# Nanobody interface changes against ribosomal protein bL17

The target was large ribosomal subunit protein bL17 from Coprothermobacter.

Target sequence: MKHRVDGRKLGRKTEARIALLRTLSKQLVIHGEVETTLPKAKELKRFADKLVTHAKSKELHDIRLVEKHLGDRELVKKLTDEIAPRFAEVNGGYTTVLKTGFRKGDGAPTAIVRWSK

Starting nanobody, numbered sequentially along the chain: QVQLQESGGGLVQAGGSLRLSCAASGSTFSIRLIGWYRQAPGKEREFVAGIIGLRYTKYADSVKGRFTISRDNAKNTVYLQMNSLKPEDTAVYYCAVQRIEDGEWVTYGEGDFDYWGQGTQVTVSS

All structures and binding effects described here were computed rather than measured.

## CDR3 and CDR2 along the target's strands

G103D on the binder lowered predicted binding relative to the parent, the best design at that point. In CDR3, G103 had hydrogen-bonded through its backbone to target strand residues V97 and K99. The mutant could not be placed reliably, suggesting that the loop, as it then stood, accommodated aspartate poorly. The change was dropped.

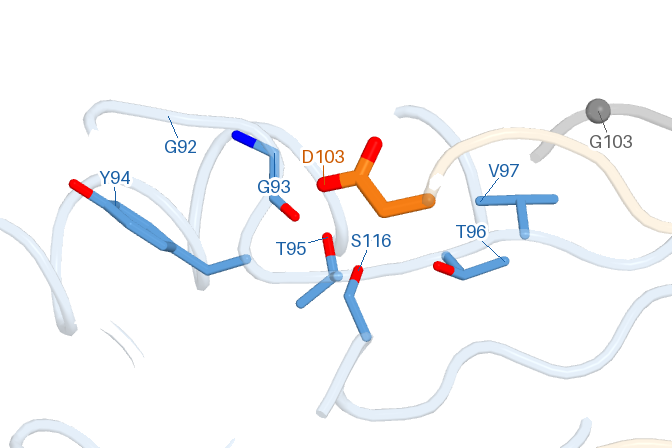
G103D laid onto the parent's pose near target T95, T96 and V97, with the old side chain gray, the new one orange and target residues blue. Throughout, dashed lines are the polar contacts of just the one model drawn; a bond that most other predictions lack is treated as absent in the text.

For the binder carrying R32I+L54F+Y56H, predicted association was favored, and this mutant became the parent. In CDR1, I32 lost the contacts with target T96 but still touched L98 and R114, without placing a positive charge beside R114. In CDR2, F54 added contact with target G32, while H56 exchanged target E33 and E35 for T100. Relief of charge repulsion may have helped, but was not tested alone.

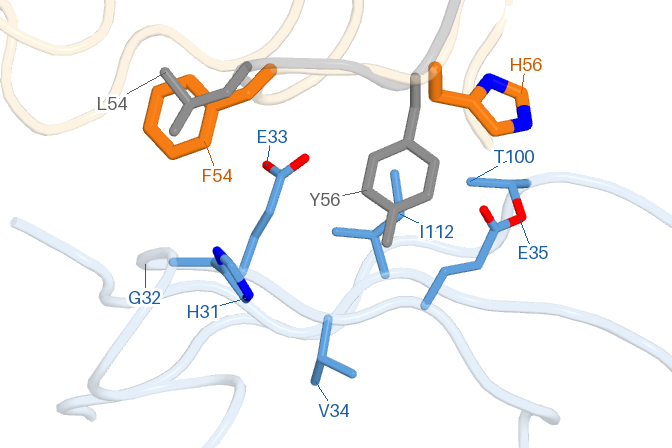
Y56H and L54F with target G32, E33, E35, T100 and I112.

The F54L mutant was predicted to associate about as readily as the parent, which was retained. Leucine kept the backbone hydrogen bond and packing at target E33 and lost only G32, so that extra contact appeared to be worth little.

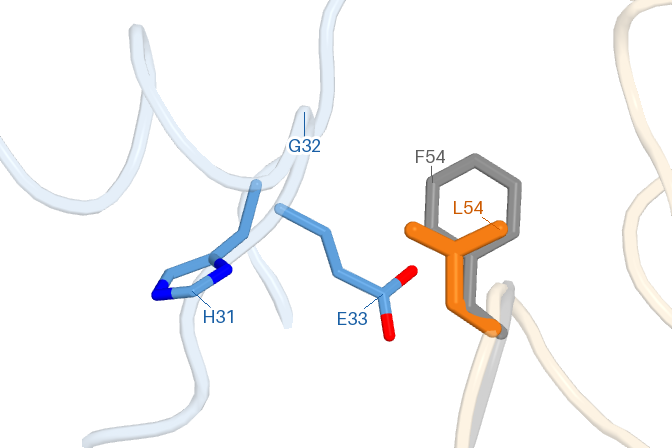
F54L beside target H31, G32 and E33.

Predicted affinity for F54L+H56R+D102E+E104Y was severely compromised, and the mutant was discarded without a dependable pose. In the parent's CDR3, D102 had formed a salt bridge with target helix residue K45, and E104 had paired backbones with target K99. Glutamate keeps aspartate's charge but reaches further, which may have spoiled the fit, although H56R or E104Y could also have been responsible.

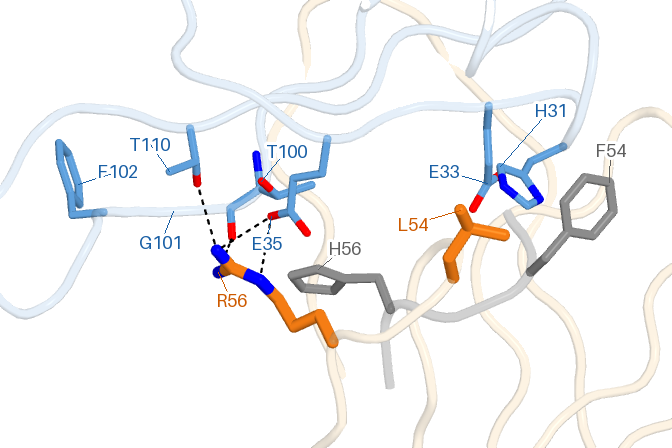
H56R and F54L near target H31, E33, E35 and T100.

## CDR1 and the base of CDR3

I32N on the binder raised predicted binding and was carried forward. Asparagine stayed against target L98 and replaced isoleucine's packing against R114 with a hydrogen bond. A small, neutral polar side chain plausibly suited this partly charged surface better than a hydrocarbon.

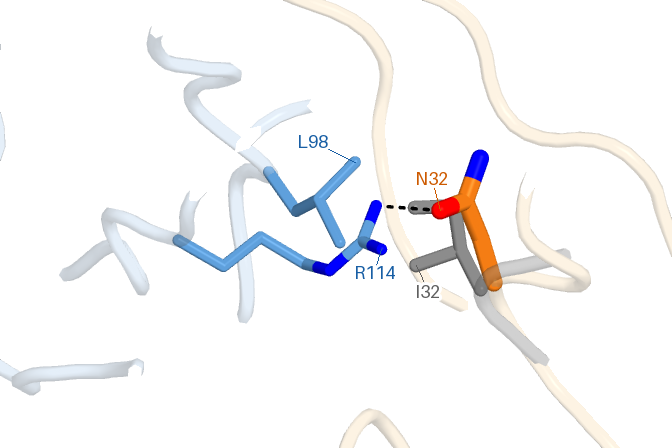
I32N with target L98 and R114.

For the binder carrying I34Y, modelled association was favored over the parent, and the change was kept. Neither side chain at this CDR1 position made lasting contact with the target, while binder N32 switched from hydrogen bonding to packing against target R114. Tyrosine may have supported the loops indirectly, but the contacts did not explain the gain.

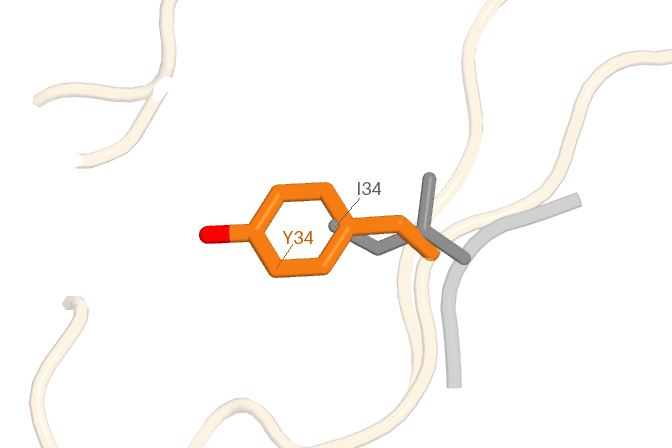
I34Y, with no target residue close enough to be drawn.

The Q98R mutant was predicted to associate less readily than the parent and was set aside. This CDR3 position had no persistent target contact before or after, leaving the loss unexplained. Binder N32 regained its hydrogen bond to target R114, so that bond alone was a poor guide to the outcome.

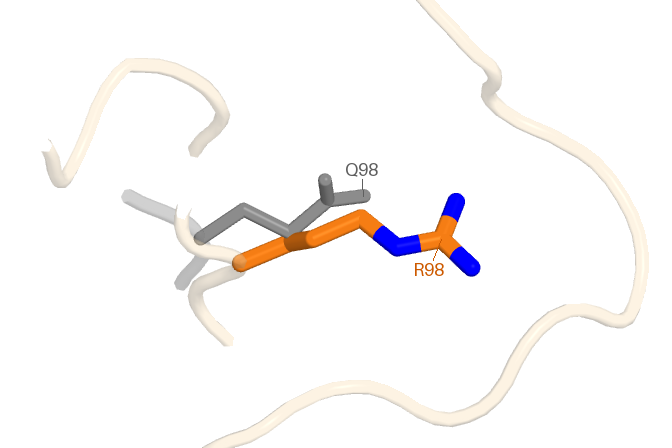
Q98R, with no target residue near enough to appear.

## CDR2 and the surface around target E33

Computed affinity for G53Y+R55N+V106Q was greatly reduced, and the parent stood. Binder G53 had only grazed target E33 and R114, R55 had formed a salt bridge with E33, and V106 had paired backbones with target K99. No reliable pose emerged. Crowding at position 53 and loss of the charge at 55 were both plausible causes, neither separable from V106Q.

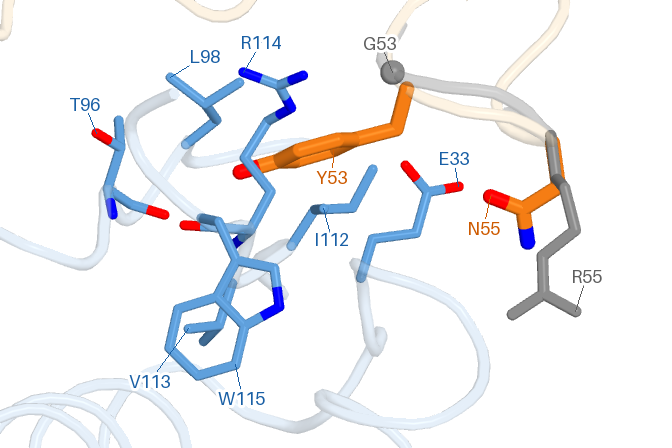
G53Y and R55N laid onto the parent's pose near target E33, L98, I112 and R114.

S30P+F54M+E104P on the binder sent predicted binding sharply down, and the mutant, whose placement was uncertain, was dropped. Binder S30 had only brushed target S116, whereas F54 and E104 had made backbone hydrogen bonds to target E33 and K99, respectively. Proline lacks an amide hydrogen and restricts the backbone, so it may have disturbed the pairing at K99, though no change was isolated.

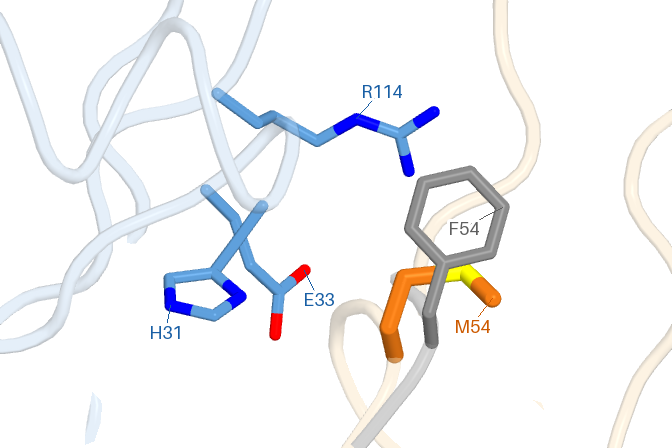
F54M beside target H31, E33 and R114.

For the binder carrying N32D+F54S+D102G+E104L, predicted association was strongly disfavored, and none of the changes was kept. Aspartate at 32 could in principle attract target R114, but there was no trustworthy pose to show it. Meanwhile, F54S removed the ring that lay against target E33, and D102G removed the carboxylate paired with target K45. Their separate costs were unresolved.

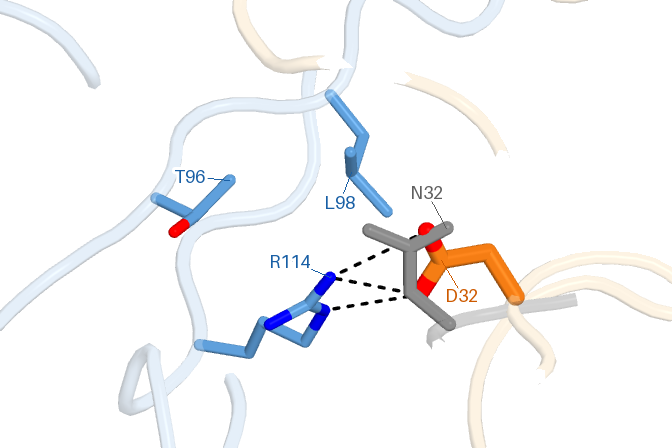
N32D with target T96, L98 and R114.

The F54V mutant was expected to associate less readily than the parent and was not adopted. Valine preserved the backbone hydrogen bond to target E33 but no longer packed against it. Since leucine had matched phenylalanine, the position seemed to need more reach than the short, beta-branched valine offered, though not an aromatic ring.

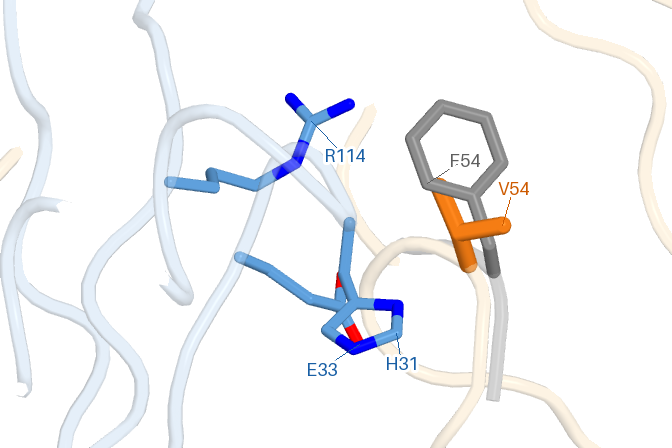
F54V near target H31, E33 and R114.

Predicted affinity for G53F was compromised, so glycine stayed. The new ring lay against target L98, I112 and R114, while binder N32 lost its contact with R114. Added hydrophobic contact thus brought no net benefit, perhaps because the ring disturbed the arrangement around that arginine.

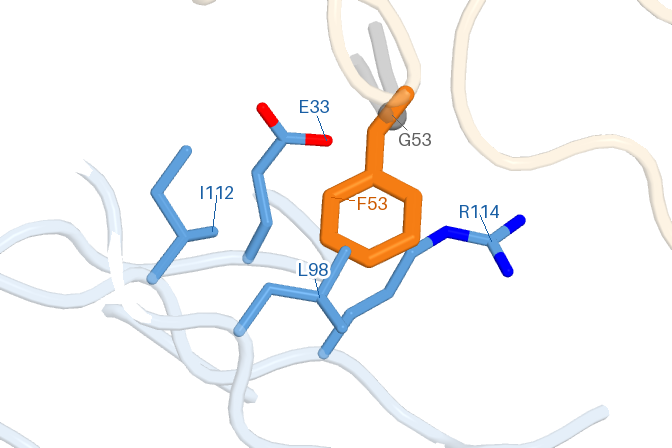
G53F among target E33, L98, I112 and R114.

## CDR3 beside target K45 and K99

D102L on the binder drove predicted binding far below the parent's and was rejected. Aspartate had formed the salt bridge with target K45, touched T96 and hydrogen-bonded to the backbone of V97. Leucine has a similar branched shape but no charge or polar side-chain atoms, and it gave no reliable pose. This single change pointed to the carboxylate as an anchor.

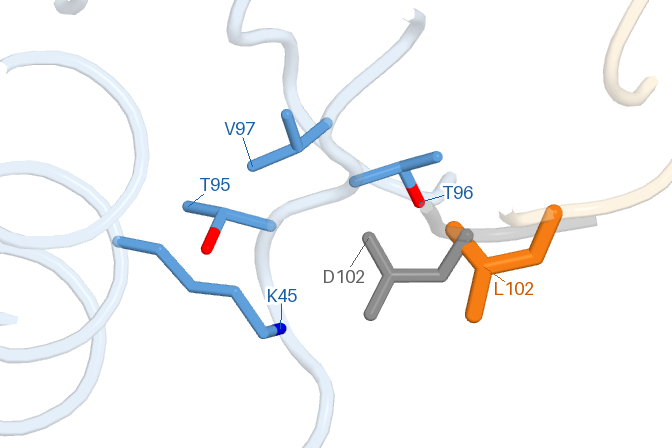
D102L with target K45, T95, T96 and V97.

For the binder carrying F54A+G103N+E104S+W105V, computed association was heavily disfavored, and the parent was kept. Three changes fell in the CDR3 stretch running along the target strand, where binder W105 had covered target K99, G101 and F102. Valine offers much less surface than tryptophan, and alanine shortened position 54 as well. Either could have contributed, but the mutant could not be positioned with confidence.

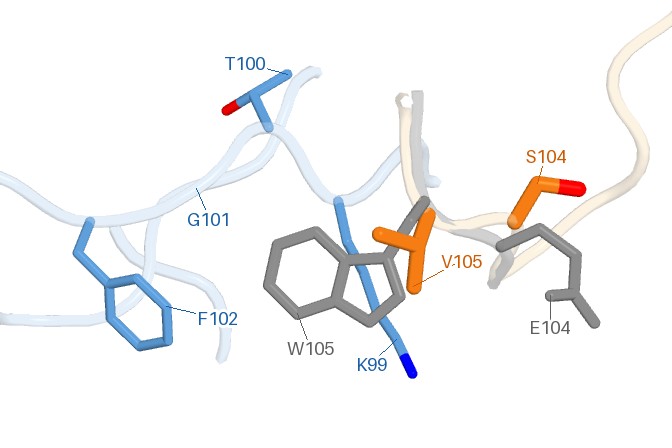
W105V and E104S along target K99, T100, G101 and F102.

The F54L+I100L+D102P mutant was predicted to associate far less readily than the parent and was discarded. Binder L100 still touched target L98, but P102 kept only the contact with target T96, losing both the K45 salt bridge and the V97 hydrogen bond. Binder L54 scarcely reached target E33, and binder N32 lost its packing. The result agreed with an anchoring role for D102 without isolating it.

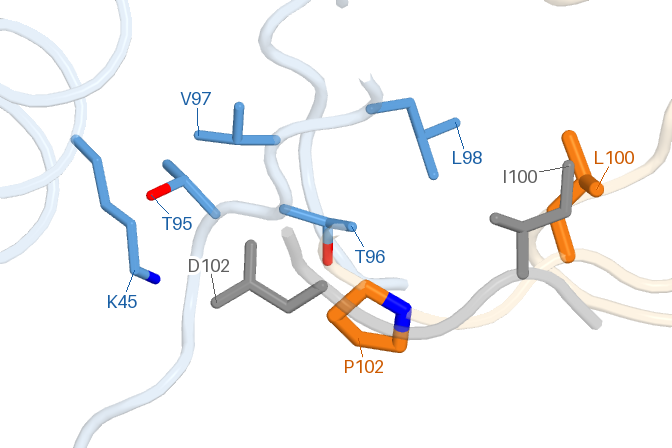
D102P and I100L near target K45, T96, V97 and L98.

Predicted affinity for F54L+I100V+G103D+T107G was improved, and this mutant became the parent. D103 retained glycine's backbone hydrogen bonds to target V97 and K99 and added a salt bridge with K99. V100 and L54 preserved the contacts with target L98 and E33, and G107 made no lasting contact. Binder S30 and N32 also gained hydrogen bonds, to the target's S116 backbone and R114, respectively.

G103D alone had been unfavorable in the starting design, so its effect appeared to depend on its surroundings. The smaller V100, the more flexible G107 or the changes adopted earlier may have let the loop accommodate it.

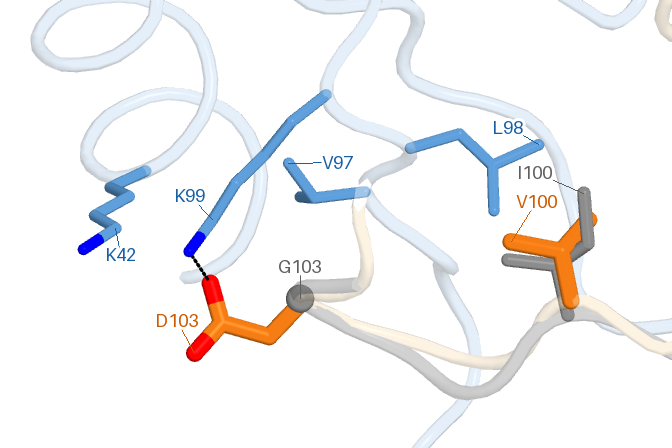
G103D and I100V with target K42, V97, L98 and K99.

D102W on the binder cut predicted binding steeply and was not retained. Tryptophan put a bulky, uncharged ring where aspartate had engaged target K45, T96 and V97, and no dependable pose was found. The neighboring binder D103 apparently could not stand in for the lost acid.

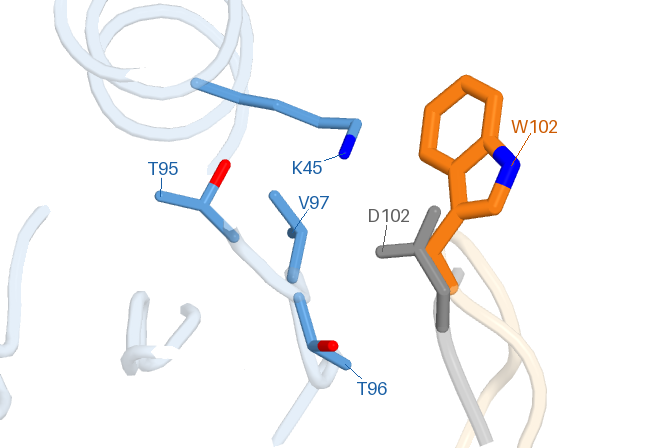
D102W beside target K45, T95, T96 and V97.

## CDR1 and CDR2 near target I112 and R114

For the binder carrying N32Y+L33T+H56Y+G111E, modelled association was strongly disfavored, and the parent remained. Y32 made hydrogen bonds to target T96 and the S116 backbone while lying against T96, L98 and R114. However, H56 had by now been hydrogen-bonded to target E33 and in contact with E35 and I112, and Y56 kept only I112. Binder I52 also lost target I112, while T33 and E111 made no stable contacts. Gains in CDR1 may have come at the expense of CDR2.

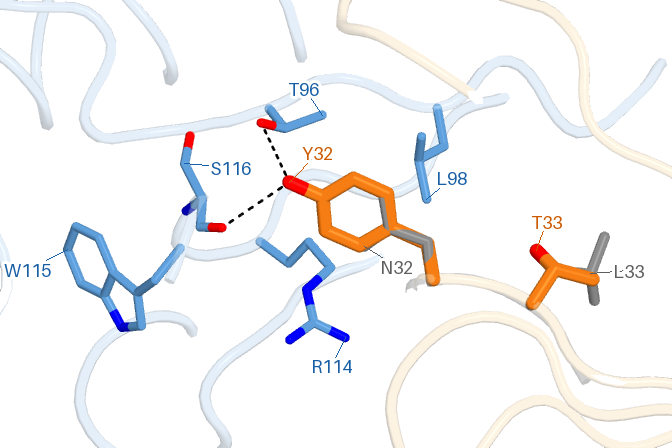
N32Y and L33T near target T96, L98, R114 and S116.

## The interface as a whole

The best design was the F54L+I100V+G103D+T107G mutant, which differed from the start by R32N+I34Y+Y56H+I100V+G103D+T107G, position 54 having returned to leucine. Its predicted binding was far better than the starting nanobody's, and its interface was modelled with confidence.

Final sequence: QVQLQESGGGLVQAGGSLRLSCAASGSTFSINLYGWYRQAPGKEREFVAGIIGLRHTKYADSVKGRFTISRDNAKNTVYLQMNSLKPEDTAVYYCAVQRVEDDEWVGYGEGDFDYWGQGTQVTVSS

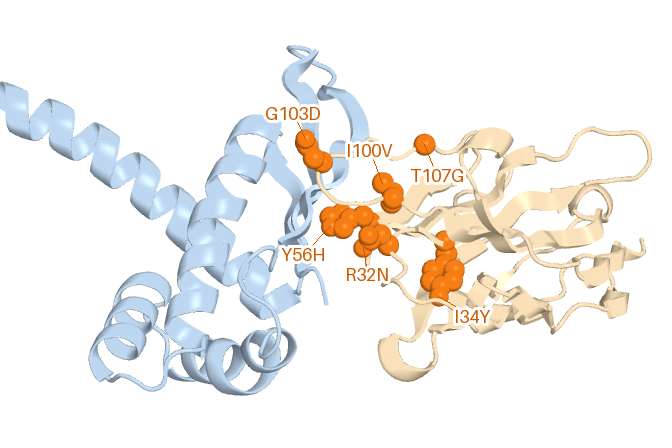
The final complex, with the target pale blue, the binder pale orange and side chains that differ from the start as orange spheres.

The predictions favored a binder whose CDR3 paired its backbone with target V97 and K99 through positions 103, 104 and 106. The clearest side-chain preference was aspartate at 102, facing target K45, since every mutant that replaced it fared far worse. The best design also had a compact aliphatic residue at 100 against target L98, tryptophan at 105 over target K99, G101 and F102, and aspartate at 103 paired with K99, the last favored only alongside other changes.

Outside CDR3, the predictions favored a small, neutral polar residue at 32 beside target R114, tyrosine at 34 despite its lack of steady contact, and leucine or phenylalanine at 54 against target E33. Binder I52 and H56 covered target I112, though neither was tested alone. The changes to avoid, by these predictions, were loss of D102, bulk at 53, a short side chain at 54 and arginine at 98.